Side-chain swaps in a minibinder against a GCN5-related N-acetyltransferase

The binder covers the N-terminal strand of a GCN5-related N-acetyltransferase from Cyanophyceae, along with the face of a neighboring helix and nearby loops. All structures and all effects on binding described here are computed, not measured.

Target sequence: MIKVNFKPATLSDRPLLVQLVQEYYEFDGHCFEPDIIHSLLTEILQQPACGSLWLIQLETLPIGYVFLSLSGYSLEYRGRDAFVDELYLRSDYRGQGIGRHTIEFLKQICAILGIKALHLEVERHNVHAQTFYRRVGFVDGDRYLMTQRIESGQ

Starting binder, 70 residues: MSEEERRRREAEAREFARRMSEHSERERRENPGDPNALRFTVEVTPAPDAEPSPENPFKGFIFTFTPLDD

At the start, the binder's second strand pairs with the target's strand through backbone hydrogen bonds, from binder Phe63 to target Phe6 and from binder Phe65 to target Val4. The binder's helix lies against the target's helix around Gln108. Each mutant is built on, and compared with, the best design so far, called the parent.

Calculations indicate that E27R with F40Y favors complex formation. On the binder's helix, Glu27 has no lasting partner, whereas Arg27 forms a salt bridge with target Glu104. On the first strand, Tyr40 rests against target His101 as Phe40 does. The new charge pair is a plausible source of the gain, but neither swap is tested alone. Both are carried forward.

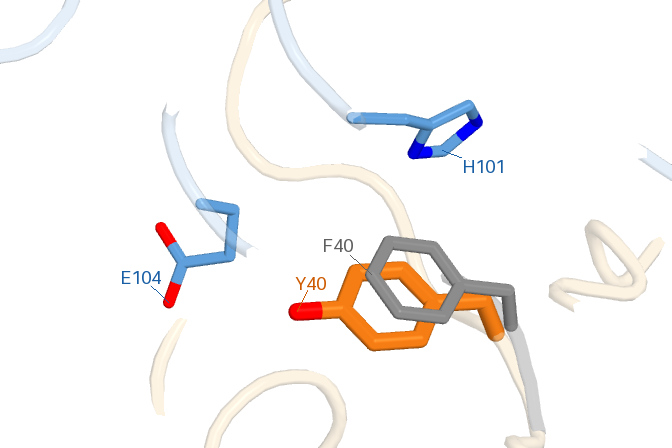
F40Y beside target His101 and Glu104, with the old side chain gray, the new one orange and target residues blue. These views use one predicted model apiece and draw its polar contacts as dashes; only those that persist from model to model count as bonds in the text.

The predicted affinity conferred by I62Q roughly equals that of the parent. On the binder's second strand, Ile62 lies against target Asn5 and Lys7. Gln62 keeps the Lys7 contact and hydrogen-bonds to Asn5, while some contacts elsewhere lapse. A polar bond seems a fair trade for nonpolar packing here, and Ile62 stays.

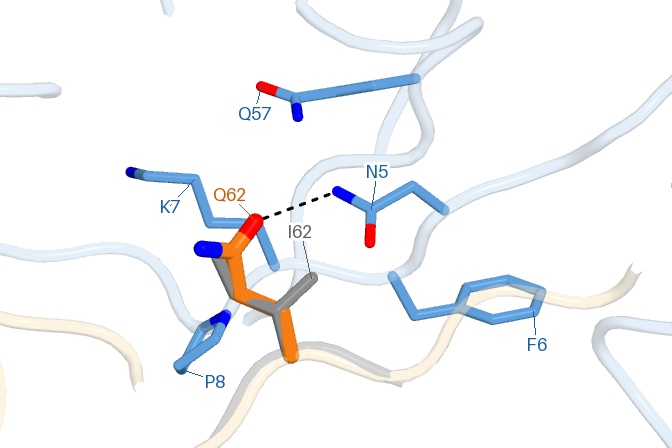
I62Q with target Asn5, Phe6, Lys7 and Pro8.

With M20D, computed affinity stays about where it was. Met20, on the binder's helix, touches target Glu104 and Gln108, while the shorter, charged Asp20 holds neither. Binder Phe16 loses target Ile109 and Ile112, but binder Phe58 gains Trp54 and Ile109, which may compensate. The swap is not kept.

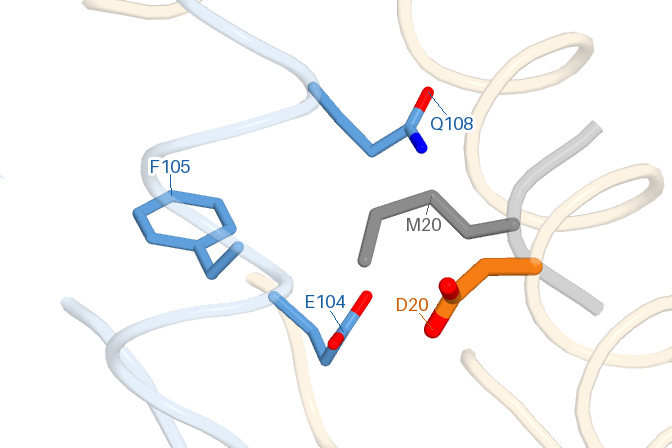
M20D with target Glu104, Phe105 and Gln108.

Consider Y40F with N56R. The pair is predicted to hurt binding and is dropped. In the parent, binder Tyr40 touches target His101, and loop residue Asn56 hydrogen-bonds to the backbone of target Gly51 and touches Ser52. The mutant cannot be placed reliably on the target, so contacts cannot explain the loss or assign it to either swap.

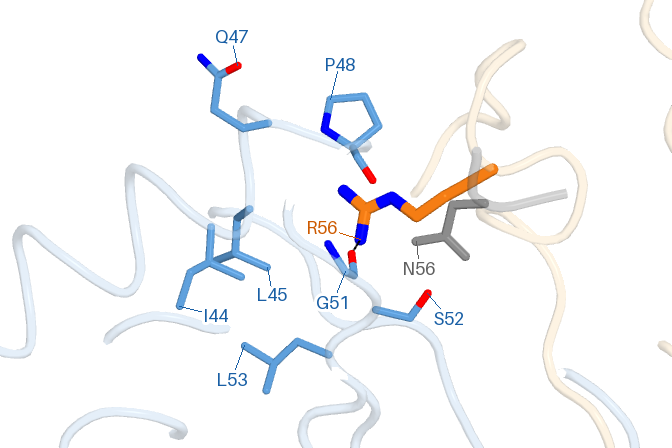
N56R with target residues including Pro48, Gly51 and Ser52.

The binder with N36M is expected to bind about as avidly as the parent. Asn36, in the loop after the binder's helix, leans on target Arg100. Met36 does too, and adds a hydrogen bond to it through the backbone, which requires no particular side chain. Asn36 stays.

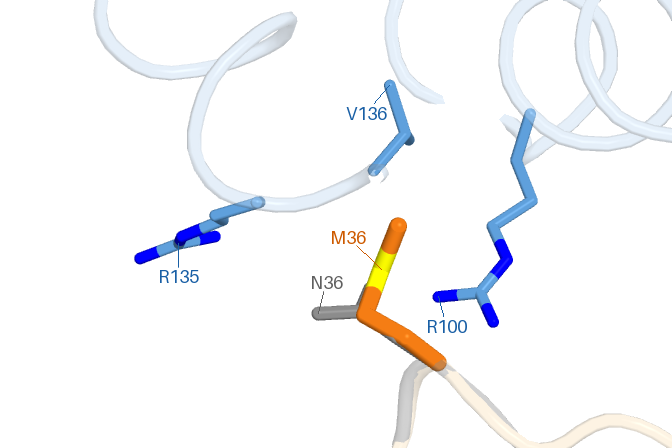
N36M with target Arg100, Arg135 and Val136.

When N56D is modeled, the complex is greatly stabilized. This binder loop residue gives up its hydrogen bond to target Gly51 and its contact with Ser52, settling against Pro48 instead. The helix contacts shift too: binder His23 touches and hydrogen-bonds to target Gln108, binder Phe16 loses target Phe105, Gln108 and Ile109, and binder Arg27 nears the like-charged target Lys107. Aspartate is about the size of asparagine but cannot donate a side-chain hydrogen bond, so releasing Gly51 may let the binder seat better. This mutant becomes the parent.

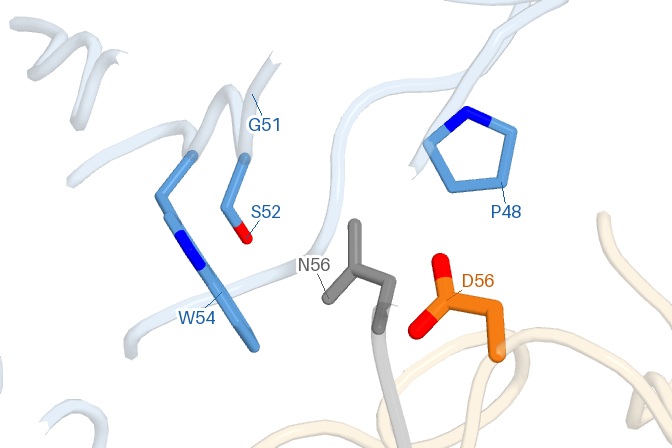
N56D with target Pro48, Gly51, Ser52 and Trp54.

Calculations indicate that S24A is essentially neutral toward complex formation. Ser24, on the binder's helix, has no regular target contact, and Ala24 only grazes Gln108. That target glutamine trades its hydrogen bond with binder His23 for bonds with binder Tyr40 and the Met20 backbone, apparently for no net benefit. The parent stands.

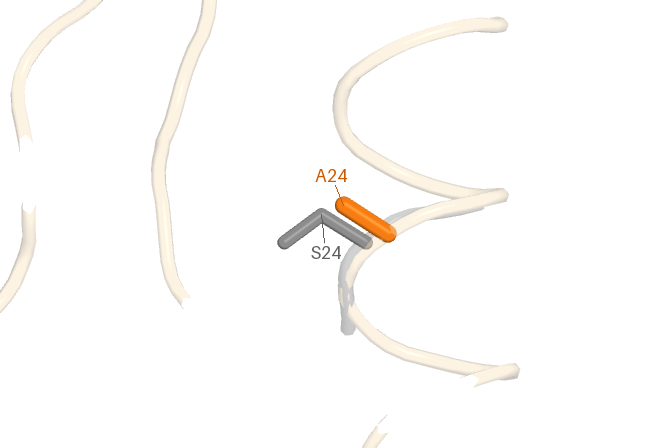
S24A, with no target residue near enough to draw.

The modeled affinity conferred by E55D about matches that of the parent. Glu55, in a binder loop, does not engage the target, and Asp55 merely brushes target Pro48. The charge is preserved at the margin of the interface, which probably explains the indifference. Glu55 stays.

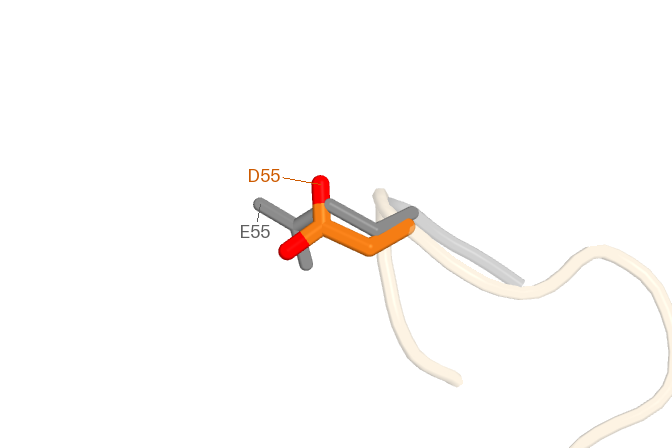
E55D, with no target residue in drawing range.

With E25D, predicted affinity is nearly unchanged. Neither acid makes a lasting target contact from this position on the binder's helix, so there appears to be little for side-chain length to affect. The swap is not kept.

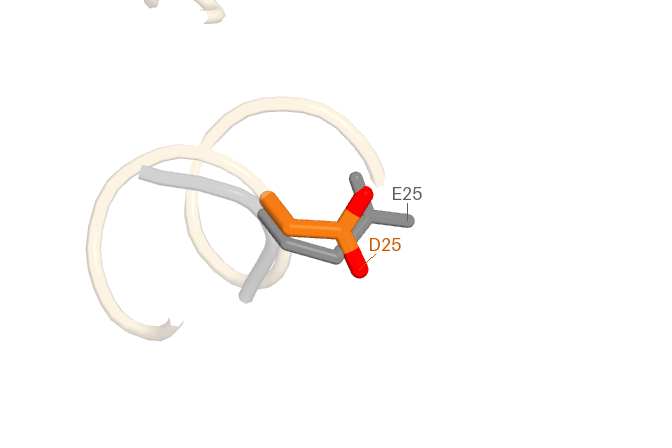
E25D, with no target residue close enough to show.

Consider L38A with L68I. The pair is predicted to hurt binding badly and is dropped. Binder loop residue Leu38 lies across target Arg100, His101 and Glu104, all of which the small Ala38 loses. Nearby, the backbone of binder Pro35 loses its hydrogen bond to Arg100, and binder Asn36 leaves target Val136. In the binder's tail, Ile68 gives up only the faint contact of Leu68 with target Met1. Lost packing at position 38 is the likelier cause, though the swaps are not separated.

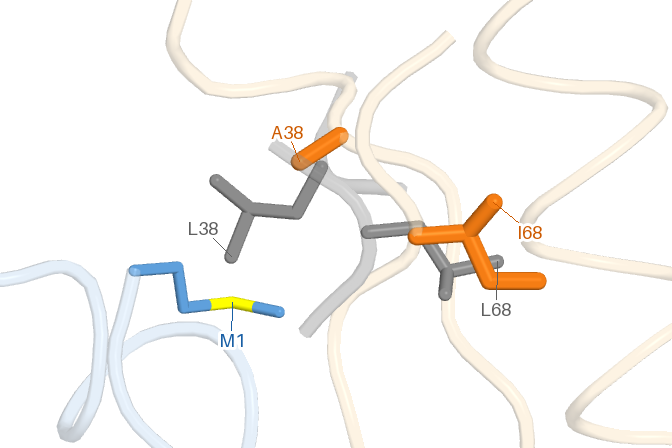
L38A and L68I with target Met1, the old binder laid onto the new pose.

The binder with F16Y is expected to bind about as tightly as the parent. Either ring reaches from the binder's helix to target Ile112, and the added hydroxyl finds no hydrogen-bond partner on the target. Phe16 stays.

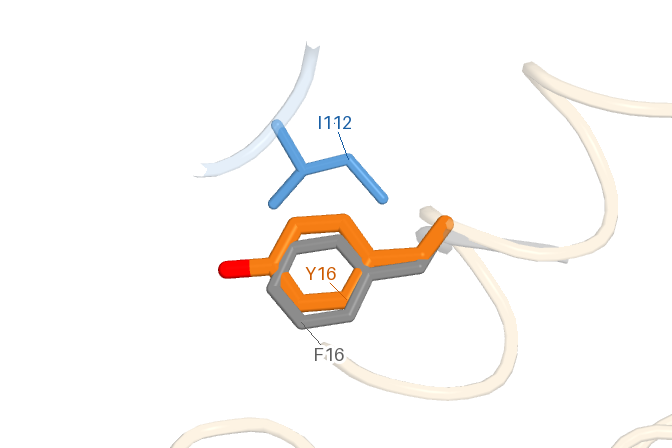
F16Y with target Ile112.

When F58W is modeled, the complex is strongly destabilized. From a binder loop, Phe58 sits in a hydrophobic patch formed by target Trp54, Ile109, Ile112 and Leu113. Trp58 retains only Ile112, suggesting that the larger indole does not fit where the phenyl ring does. New contacts from binder Ala47 to target Pro8 and from binder Lys59 to the backbone of target Leu45 do not make up the loss. Phe58 stays.

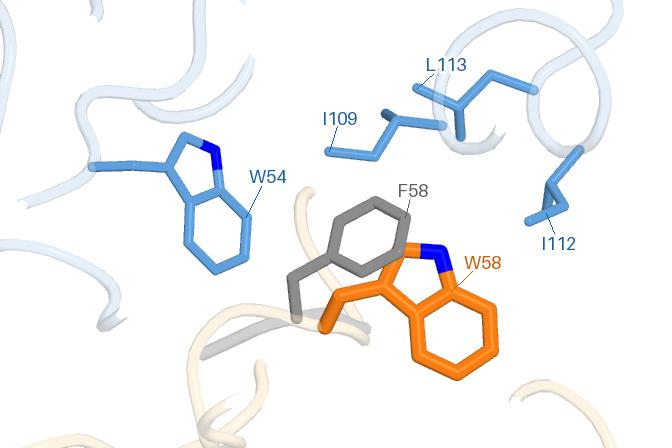
F58W with target Trp54, Ile109, Ile112 and Leu113.

Calculations indicate that N36D with L38V strongly disfavors complex formation. Binder Asn36 hydrogen-bonds to target Arg100 and the Arg135 backbone and touches Val136; Asp36 instead forms salt bridges with both arginines. In the same loop, Val38 touches target Met1 in place of Arg100, His101 and Glu104. Binder Pro35 and His23 also lose their hydrogen bonds to the target. Salt bridges may be poor compensation for the leucine's packing, although either swap could be responsible. Neither is kept.

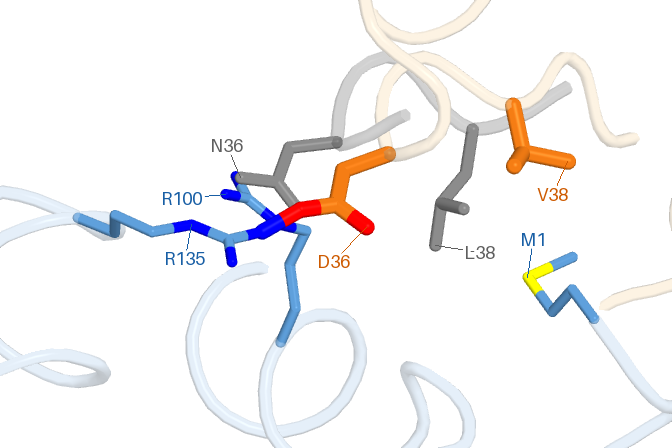
N36D and L38V with target Met1, Arg100 and Arg135, the old binder laid onto the new pose.

The predicted affinity conferred by A47D exceeds that of the parent. Ala47, in a binder loop, has no persistent target contact, and Asp47 just reaches target Lys7. Binder Phe65 gains target His101 and Glu104, while binder Asp49 loses its salt bridge to Lys7, His23 its hydrogen bond to target Gln108, and Leu38 its contact with His101. An acid near a lysine is chemically reasonable, but these mixed changes do not clearly explain the gain. This mutant becomes the parent.

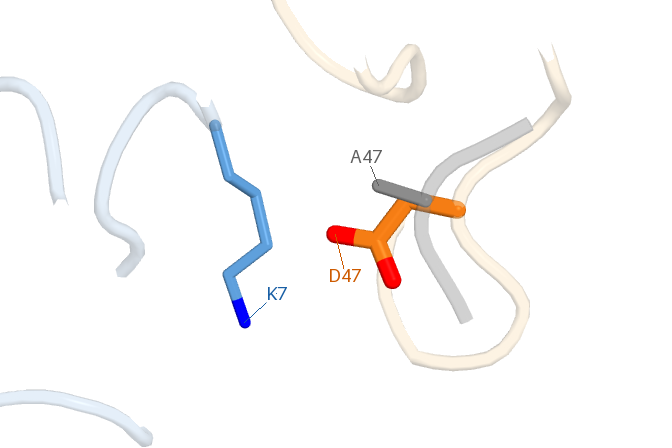
A47D with target Lys7.

With L38F, computed affinity holds about level. Binder Leu38 touches target Arg100 and Glu104, and the larger Phe38 also reaches His101. Binder His23 regains its hydrogen bond to target Gln108 as binder Asn36 loses its own to Arg100. The site seems to accept extra bulk without rewarding it, and Leu38 stays.

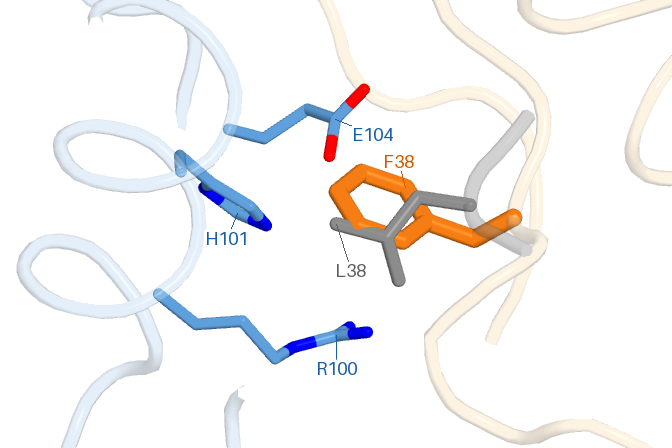
L38F with target Arg100, His101 and Glu104.

Consider M20L. It is predicted to weaken binding sharply and is dropped. Leu20 touches target Phe105 and Gln108 just as Met20 does. Elsewhere, despite some gains, packing is lost between binder His23 and target Gln108, binder Leu38 and target Glu104, and binder Phe58 and target Ile112. The branched leucine may shift how the helix sits, but its own contacts do not explain the loss. Aspartate is tolerated here in an earlier parent, so a strict need for methionine does not follow.

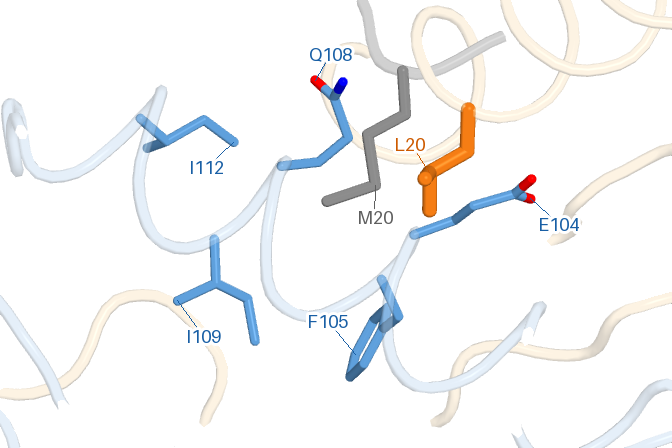
M20L with target residues including Phe105, Gln108 and Ile112.

The best design overall carries E27R, F40Y, A47D and N56D. It is predicted to bind far better than the starting binder, and its interface is modeled with confidence.

Final sequence: MSEEERRRREAEAREFARRMSEHSERRRRENPGDPNALRYTVEVTPDPDAEPSPEDPFKGFIFTFTPLDD

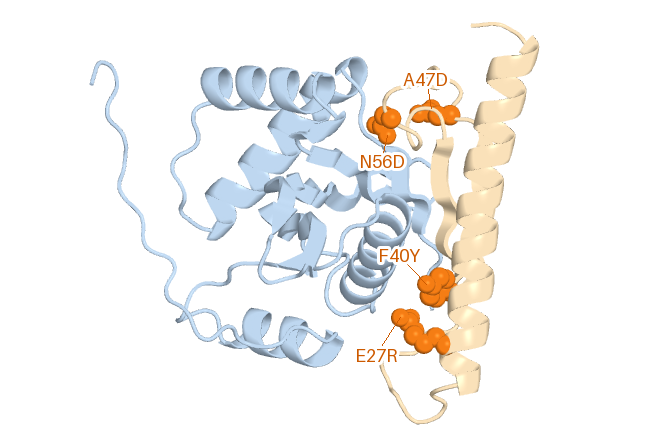
The whole final complex, with the target pale blue, the binder pale orange and the side chains that differ from the start as orange spheres.

The predictions favor a binder that pairs with the target's N-terminal strand and sets aromatic rings beside it, with Phe63 against target Trp54 and Phe105, and Phe65 against target Phe6, His101, Glu104 and Phe105. Neither position is varied, so their importance rests on contacts alone. At binder position 58, the predictions favor a phenyl ring in the patch of target Trp54, Ile109, Ile112 and Leu113. At position 38, they favor leucine or phenylalanine across target Arg100 and Glu104.

Around this core, the favored binder residues are aspartate at 56 near target Pro48, aspartate at 47 near target Lys7, and Arg27 together with Tyr40 facing target Glu104. Methionine is the safest choice at 20. The single swaps tried at binder positions 16, 24, 25, 36, 55 and 62 make little predicted difference. The predictions argue against tryptophan at 58 and leucine at 20. They also caution against shortening residue 38, and against aspartate at 36 or arginine at 56, though that evidence comes only from paired swaps. On this surface, an added hydrogen bond or salt bridge is no guarantee of better predicted binding, especially when hydrophobic packing is lost with it.